# Antibody Fv designs against a molybdopterin synthase sulfur carrier subunit

The site posed a problem of mixed chemistry: several acidic side chains and an arginine lay around a small nonpolar patch. Charged groups are well solvated by water, so a binder that covers them must offer polar partners in return while still fitting the nonpolar surface. The target was the molybdopterin synthase sulfur carrier subunit from Actinomycetota, possibly a single domain of it, and the binder was an antibody Fv.

Target sequence: MAQVHFSAGLRELTEGLAQVEVDASTVRGLITALDEMFPGVGDRLSEASSVAIDGEIFTDAEYEPVSENSEVHFLDIFQGG

Starting Fv: VH: QVQLTESGPGLVAPSQSLSITCTVSGFSLTSYLVHWVRQPPGKGLEWLVVIRLVGITYYNSALKSRLSISKDNSKSQVFLKMNSLQTDDTAMYYCARGSSMAYWGQGTTLTVSS VL: DIELTQSPATLSVTPGDSVSLSCRASQSVRRRLHWYQQKSHESPRLLIKYASTLESGIPSRFSGSGSGTDFTLSINSVETEDFGMYFCQQGRSNPYTFGGGTKLEIK

Backbone model:
């Protein structure tokens, strides 16, 4: 299972949880699985967050593989305002 | 291996209260949310309530004053209570897992009749 | 509450026909629209999630499209096992709501 970590700004969407374990093989599958746990989080993760997989940041990560022991971090995109 | 199973009283008199249980296996209630949905005979589906991972709940607004939901994570059970039953509460009651409701129980029938 | 309107209410077809079922939302649900099949005396079965994602184990003749307020479930070359009720459901806004259903029946 991948270890998924949420920045402080995302935790209002994850019931206050800072991390969860999720079974998925791609970032797209991971986001879908996370939305099944936390309705609505998938929109933020798809549109307004960046993702780091095992310390590497991806700009177009939808099909990037996620391994069984991956550390995945979703970070809010900074917005002006 | 994911299973949800509803159980309830079957027949209840008007004005009484309903208590039905969804027993789950193959997953943890700390990792997945559960909905209750009902279907009157020959009619469509009506969403009732959801309980989320840490216990946050949302209710059907038309029924909110009569519904409550709770769960016991260690027993893998979700509980639905409905007060002041009327004959039009007669329906099949289902529990379902996940935002997209990919897994459903077989349902339990409630008949509200004198 | 977001109302989902399904049309047509009944669709009579011959096996082998290709069909489209419509679901219209009273306000935007983005892509948080799901499609279910229900046969007599059975629980609903998820077909399409998040407007267009095919659920694991569902035949590829099923597909979904749309976003916002207008959504379509398509069945390419209907098979005899496809006859039954089809419901859409929105998961964008509480309370969640279902459409009234489309009955797919043999002509």
């Amino acid at each position: 299972m991948a270890q998924v970590h949420f920045s402080a700004g995302l935790r209002e969407l994850t019931e206050g949880l800072a991390q969860v374990e999720v079974d998925a093989s791609t970032v797209r599958g991971l986001i879908t699985a996370l939305d099944e746990m936390f309705p609505g989080v998938g929109d933020r993760l798809s549109e307004a967050s960046s993702v780091a997989i095992d310390g590497e940041i991806f700009t177009d990560a939808e099909y990037e593989p996620v391994s069984e022991n991956s550390e995945v971090h979703f970070l809010d995109i900074f917005q002006g305002g | 291996q994911v299973q949800l199973t509803e159980s309830g009283p079957g027949l209840v008199a008007p004005s009484q209260s309903l208590s039905i249980t969804c027993t789950v296996s193959g997953f943890s209630l700390t990792s997945y949310l559960v909905h209750w949905v009902r279907q009157p005979p020959g009619k469509g589906l009506e969403w009732l309530v959801v309980i989320r991972l840490v216990g946050i709940t949302y209710y059907n607004s038309a029924l909110k004053s009569r519904l409550s939901i709770s769960k016991d994570n260690s027993k893998s059970q979700v509980f639905l209570k409905m007060n002041s039953l009327q004959t039009d509460d007669t329906a099949m009651y289902y529990c379902a897992r996940g935002s997209s409701m990919a897994y459903w129980g077989q349902g339990t029938t409630l008949t509200v009749s004198s | 509450d977001i109302e989902l309107t399904q049309s047509p209410a009944t669709l009579s077809v011959t096996p082998g026909d290709s069909v489209s079922l419509s679901c219209r939302a009273s306000q935007s649900v983005r892509r948080r629209l799901h499609w279910y099949q229900q046969k007599s005396h059975e629980s609903p079965r998820l077909l399409i999630k998040y407007a267009s994602t095919l659920e694991s184990g569902i035949p590829s003749r099923f597909s979904g499209s749309g976003s916002g307020t207008d959504f379509t479930l398509s069945i390419n070359s209907v098979e005899t096992e496809d006859f039954g009720m089809y419901f859409c459901q929105q998961g964008r806004s509480n309370p969640y709501t279902f459409g009234g259903g489309t009955k797919l029946e043999i002509k």

All structures and binding effects here were predicted by a model, and experiments might show otherwise. Binder residues are marked VH or VL and numbered sequentially along each chain, not by an antibody scheme.

In the starting design, VH CDR-H2 lay against target Glu15 and the nonpolar Leu17, Met37, Phe38 and Pro39. VH Ser99 and Ser100 and VL Tyr50 supplied hydrogen bonds to the target helix carrying Asp35 and Glu36, while VL Arg30 and Arg32 paired with target aspartates. Each mutant was made from, and compared with, the baseline, meaning the best design up to that point.

## 1. VL Arg32Trp

VL Arg32Trp, in CDR-L1, reduced predicted binding. The arginine had formed salt bridges with target Asp35 and Asp43 and rested against Gly40, whereas the mutant could not be placed reliably on the target. Tryptophan is bulky and uncharged, so it probably left those carboxylates without a suitable partner. The starting design remained the baseline.

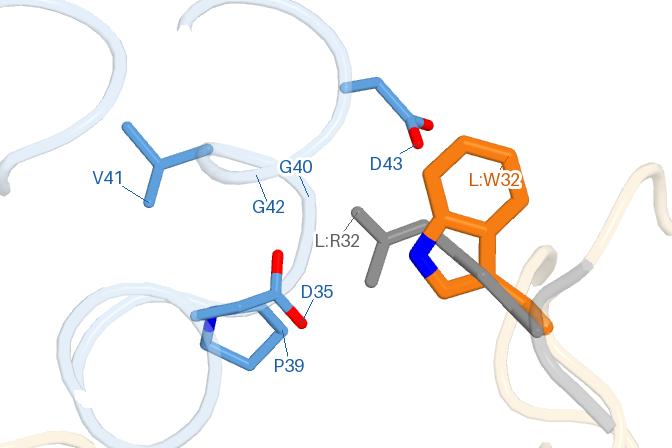
VL Arg32Trp overlaid on the baseline pose near target Asp35, Gly40 and Asp43, with the old side chain in gray, the new one in orange and target residues in blue. Each close-up shows one of several predicted models, with close polar atoms joined by dashes; the discussion ignores those that don't recur across predictions.

## 2. VH Ser99Arg + VL Tyr50Ala

Predicted binding was much weaker with VH Ser99Arg + VL Tyr50Ala, and the pair was dropped. VH Ser99, in CDR-H3, had hydrogen-bonded to the target backbone at Asp35 and Glu36 and touched Pro39. VL Tyr50, in CDR-L2, had hydrogen-bonded to the same acidic residues.

The model found no dependable arrangement for the mutant complex. Arginine may have been too large for a position so close to the target backbone, and alanine lacked the tyrosine's ring and hydroxyl, but the two effects could not be separated.

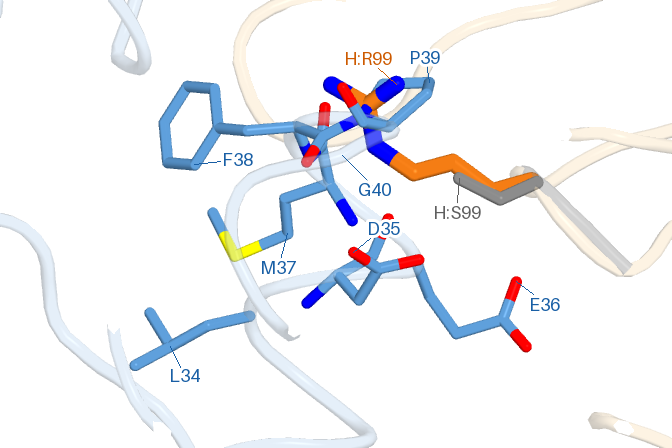
VH Ser99Arg superimposed on the baseline pose beside target Asp35, Glu36 and Pro39.

## 3. VL Thr53Asp

VL Thr53Asp, in CDR-L2, improved predicted binding. Threonine had made no lasting contact with the target, while aspartate formed a salt bridge with target Arg28. The hydrogen bond from VL Tyr50 to target Glu36 disappeared, but the new ion pair apparently outweighed it. Even on a mostly acidic surface, a negative charge could suit a position facing a basic residue. This mutant became the baseline.

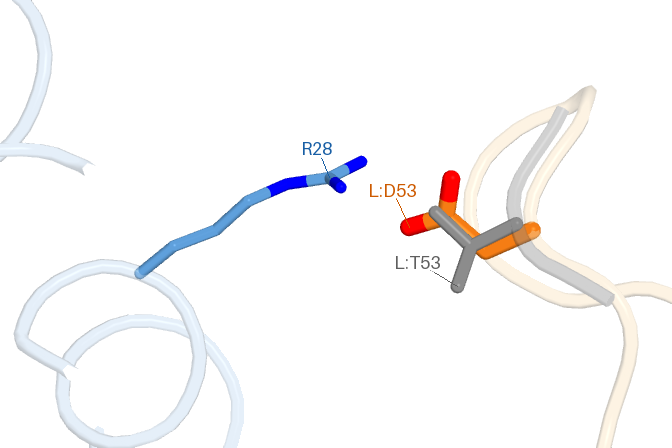
VL Thr53Asp shown with target Arg28.

## 4. VH Arg52Trp + Ile56Lys

With VH Arg52Trp + Ile56Lys, both in CDR-H2, predicted binding was much stronger. In the baseline, VH Arg52 had lain against target Glu15 and formed a salt bridge with it. Tryptophan gave up that pairing but spread across target Glu15, Phe38 and Pro39. VH Lys56 kept the isoleucine's packing against Glu15 and added a backbone hydrogen bond to it, and the VH Gly55 backbone gained one as well. VH Tyr32 lost its contact with target Met37.

A broad aromatic ring plausibly suited the nonpolar patch, with the loop backbone satisfying the glutamate. Neither mutation was tested alone, so the credit belonged to the pair, and both were carried forward.

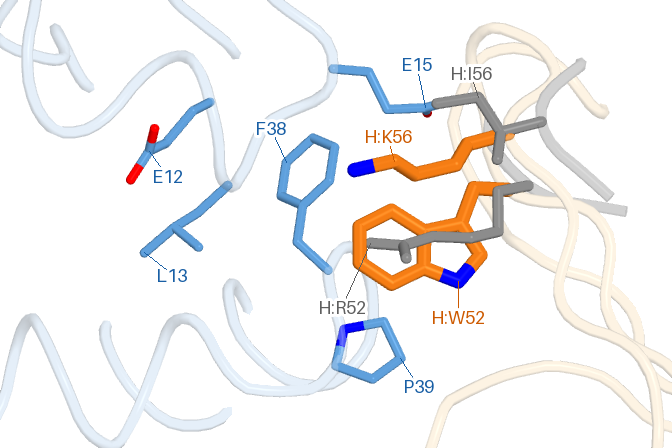
VH Arg52Trp + Ile56Lys near target Glu15, Phe38 and Pro39.

## 5. VL Tyr96Phe

The CDR-L3 mutation VL Tyr96Phe was predicted to be harmful. Tyrosine had only grazed target Pro39, and phenylalanine made no persistent contact. A close approach between VL Arg31 and target Arg28 also vanished, although separating like charges should, if anything, have helped. The contacts therefore did not explain the result well. Tyrosine was retained.

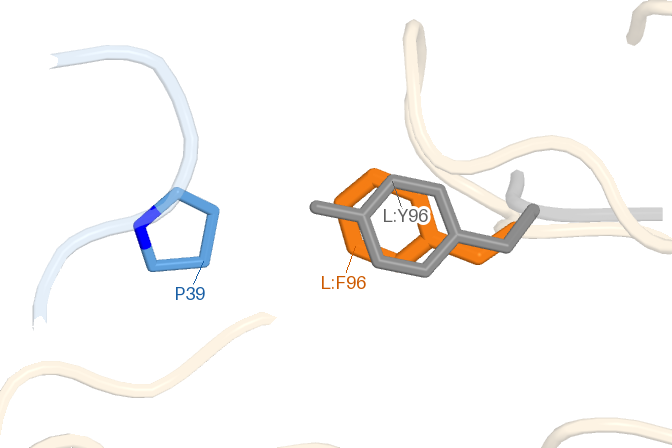
VL Tyr96Phe beside target Pro39.

## 6. VH Leu33Pro

By the model, VH Leu33Pro in CDR-H1 made the Fv more likely to bind. Leucine had contacted target Pro39, while proline met both Met37 and Pro39. The neighbouring VH Tyr32 also came to rest against target Glu36 and Met37. Proline's compact ring and restricted backbone may have shaped the loop to fit the nonpolar patch more closely. The mutation joined the baseline.

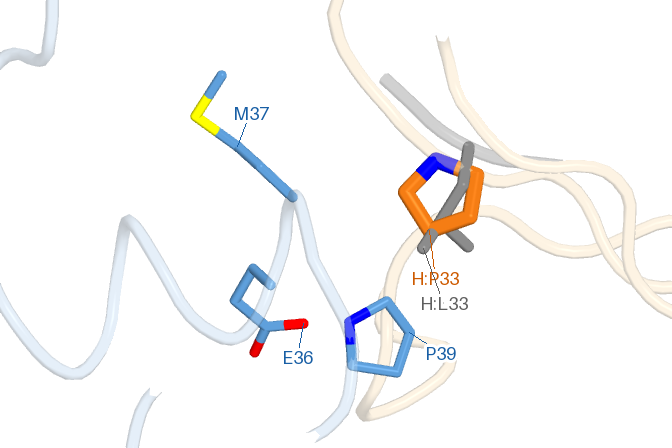
VH Leu33Pro with target Glu36, Met37 and Pro39.

## 7. VH Tyr32Ile + Gly55Tyr

VH Tyr32Ile + Gly55Tyr left predicted binding essentially unchanged. In CDR-H1, isoleucine kept the contact with target Glu36 but lost that with Met37. In CDR-H2, the new tyrosine preserved the backbone hydrogen bond to target Glu15 and added packing against it. A small loss and a small gain may have cancelled, or neither may have mattered much. The baseline stayed as it was.

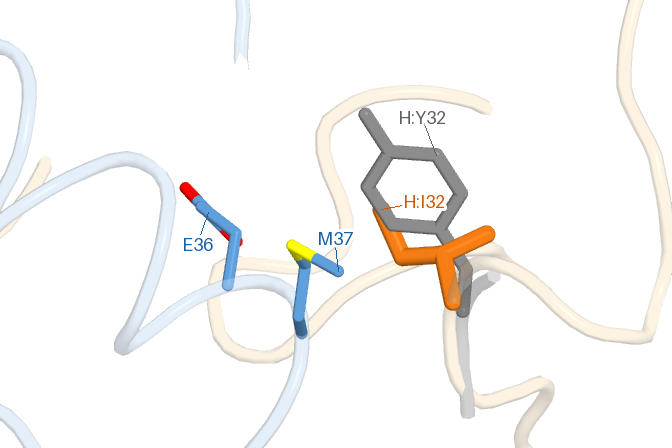
VH Tyr32Ile next to target Glu36 and Met37.

## 8. VH Gly55Lys

Predicted binding was weaker for VH Gly55Lys, which was not kept. The backbone hydrogen bond from this CDR-H2 position to target Glu15 survived, but lysine formed no salt bridge there. Elsewhere, VL Lys49 lost its salt bridge with target Glu36, VL Tyr50 lost contact with target Thr32, and VL Arg31 no longer lay near target Arg28.

These distant changes suggested a shift in how the Fv sat. A strict need for glycine seemed unlikely, since tyrosine had been tolerated here in the preceding double mutant.

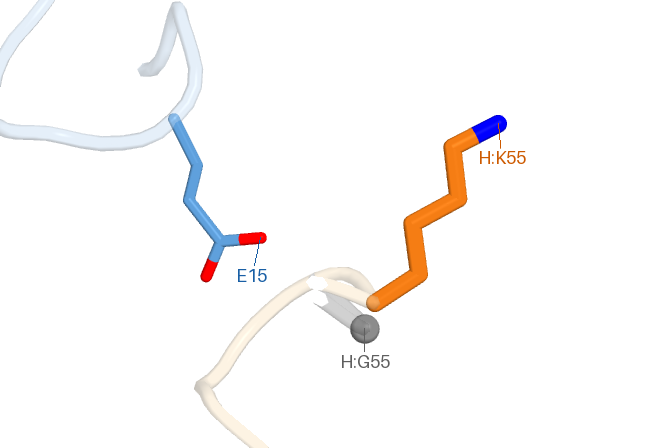
VH Gly55Lys shown with target Glu15.

## 9. VL Asp53His

VL Asp53His greatly reduced predicted binding. The CDR-L2 aspartate had paired with target Arg28, and with histidine the model gave no trustworthy placement. Histidine, like the original threonine, offered no negative charge, which supported the inference that the carboxylate was what mattered here. Aspartate stayed in the baseline.

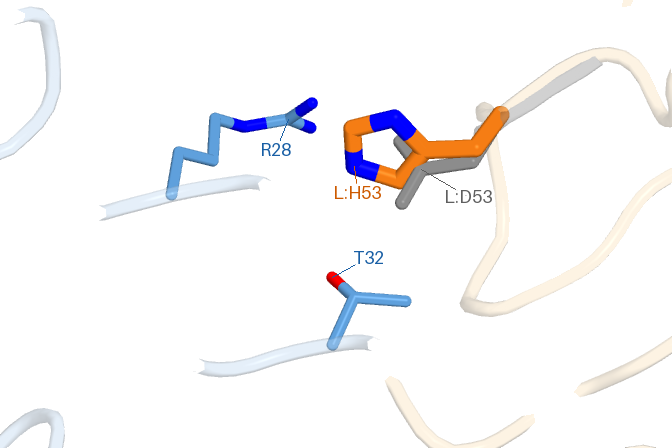
VL Asp53His overlaid on the baseline pose near target Arg28 and Thr32.

## 10. VH Trp52Phe + Ser100Ala

The VH Trp52Phe + Ser100Ala mutant was far less likely to bind, by the model, and was set aside. VH Trp52 had covered target Glu15, Phe38 and Pro39, while VH Ser100 in CDR-H3 had hydrogen-bonded to target Glu36 through both backbone and side chain. The mutant's position on the target was uncertain. Although both mutations were conservative, one shrank the aromatic surface and the other removed a hydroxyl, and either or both could have been responsible.

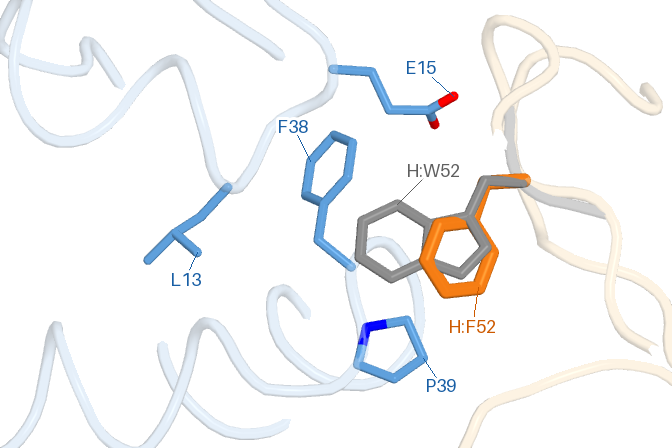
VH Trp52Phe among target Leu13, Glu15, Phe38 and Pro39.

## 11. VL Arg32Ser

VL Arg32Ser was predicted to be very harmful. In place of the arginine's salt bridges to target Asp35 and Asp43 and its packing against Gly40, serine made only a glancing contact with Asp43. The salt bridge between VL Lys49 and target Glu36 was lost too. Since a small polar residue had now fared poorly here as well as a large aromatic one, missing charge was a likelier common cause than crowding. Arginine was retained.

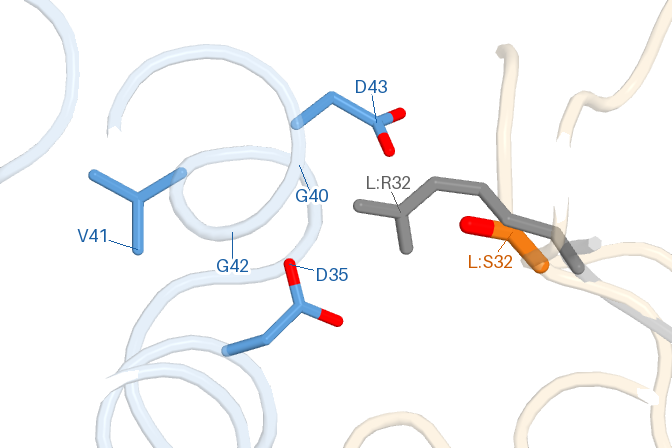
VL Arg32Ser facing target Asp35, Gly40 and Asp43.

## 12. VH Gly98Tyr

Predicted binding was reduced by VH Gly98Tyr in CDR-H3. Glycine had scarcely reached target Glu36, whereas tyrosine packed against it, and VL Tyr50 regained its hydrogen bond to that residue. However, VH Tyr32 and Ser99 both lost their packing against Glu36. The added ring may have displaced neighbours that already fitted well, so that the new contacts came at a net cost. The baseline kept its glycine.

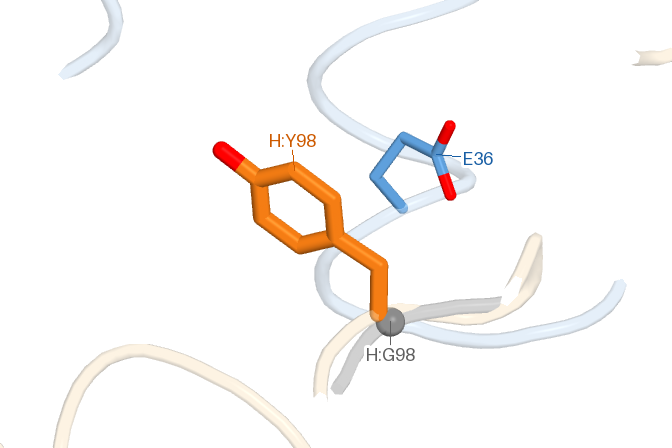
VH Gly98Tyr beside target Glu36.

## 13. VH Ser31Asn + Leu53Ala

VH Ser31Asn + Leu53Ala gave weaker predicted binding and was not adopted. In CDR-H1, asparagine turned a marginal contact with target Met37 into packing. In CDR-H2, leucine had lain against target Met37 and Phe38 and made a backbone hydrogen bond to Glu15, but alanine merely brushed Met37. VH Trp52 also lost its packing against target Glu15 and Phe38, and VH Val54 lost its backbone hydrogen bond to Glu15.

The pattern suggested that the leucine helped to seat the whole loop, although the double mutant could not establish this.

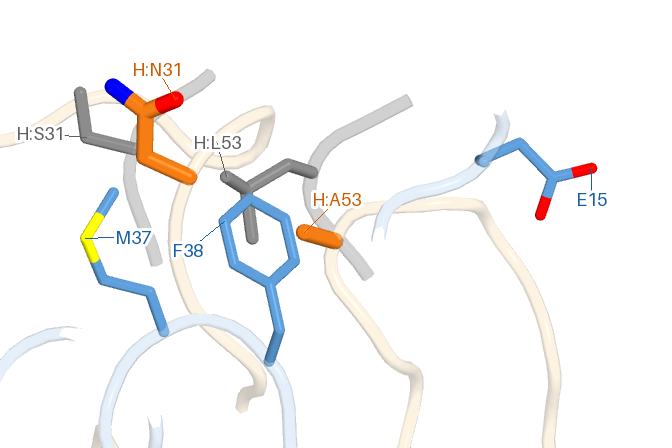
VH Ser31Asn + Leu53Ala with target Glu15, Met37 and Phe38.

## 14. VH Ser100Lys + VL Arg32Tyr

Together, VH Ser100Lys + VL Arg32Tyr reduced predicted binding sharply. They removed the serine hydroxyl that had bonded to target Glu36 and the arginine that had bridged target Asp35 and Asp43, and no reliable complex emerged. The net charge of the Fv was preserved, suggesting that the placement of a positive charge mattered more than the total. The share due to each mutation was unknown, and neither was kept.

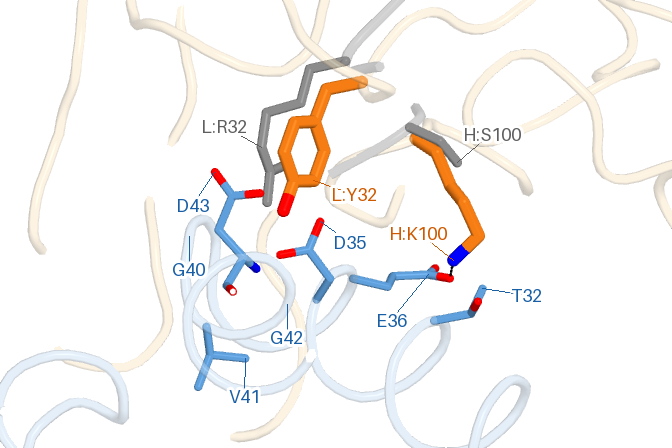
VH Ser100Lys + VL Arg32Tyr near target Asp35, Glu36 and Asp43.

## 15. VL Arg32Asp

With VL Arg32Asp, predicted binding was much weaker. The model could not settle on a placement, but in the baseline geometry this mutation would have put a carboxylate near target Asp35 and Asp43, probably replacing attraction with repulsion. Like every other substitution tried at this position, it removed the positive charge, and the baseline again kept arginine.

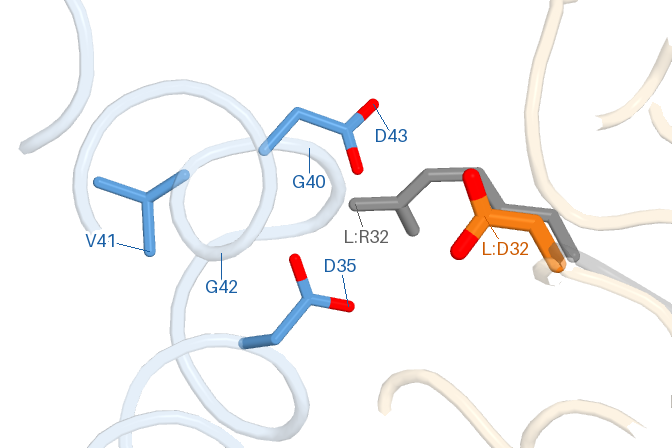
VL Arg32Asp superimposed on the baseline pose beside target Asp35, Gly40 and Asp43.

## The best design and what the target favored

The best design was mutant 6, which carried VH Leu33Pro + Arg52Trp + Ile56Lys and VL Thr53Asp. Its predicted binding was much stronger than that of the starting Fv, and its interface was modelled with confidence.

Final Fv: VH: QVQLTESGPGLVAPSQSLSITCTVSGFSLTSYPVHWVRQPPGKGLEWLVVIWLVGKTYYNSALKSRLSISKDNSKSQVFLKMNSLQTDDTAMYYCARGSSMAYWGQGTTLTVSS VL: DIELTQSPATLSVTPGDSVSLSCRASQSVRRRLHWYQQKSHESPRLLIKYASDLESGIPSRFSGSGSGTDFTLSINSVETEDFGMYFCQQGRSNPYTFGGGTKLEIK

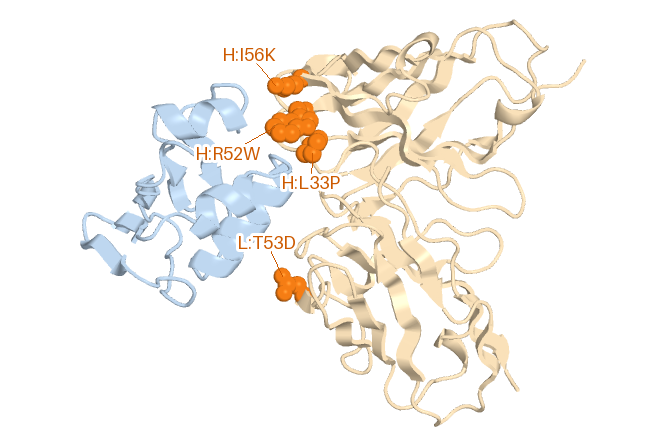
The whole final complex, with the target in pale blue, the binder in pale orange and the side chains that differ from the start as orange spheres.

On the VL side, the predictions favored charges matched to individual target residues. The clearest cases were VL Arg32, spanning target Asp35 and Asp43, and VL Asp53, opposite target Arg28. VL Arg30 and the framework residue VL Lys49 added salt bridges to target Asp43 and Glu36, respectively, though neither was mutated. VL Arg31 remained near target Arg28, a possible repulsion that went untested.

Over target Met37, Phe38 and Pro39, they favored close-fitting nonpolar side chains: a compact proline at VH 33 and, on the evidence of double mutants, a broad tryptophan at VH 52 and a leucine at VH 53. The backbone of VH 53 to 56 held target Glu15, while the small serines at VH 99 and 100 and the tyrosine at VL 50 provided hydrogen bonds around target Asp35 and Glu36. Support for those hydroxyl-bearing residues also came only from paired mutations.

The predictions disfavored removing the charge at VL 32 or VL 53, losing the hydroxyl of VL Tyr96, and mutants that trimmed the nonpolar side chains at VH 52 or 53 or added bulk at VH 98 to 100. They also gave no general reward for extra positive charge near this acidic surface, favoring it where the side chain could reach a carboxylate without disturbing its neighbours.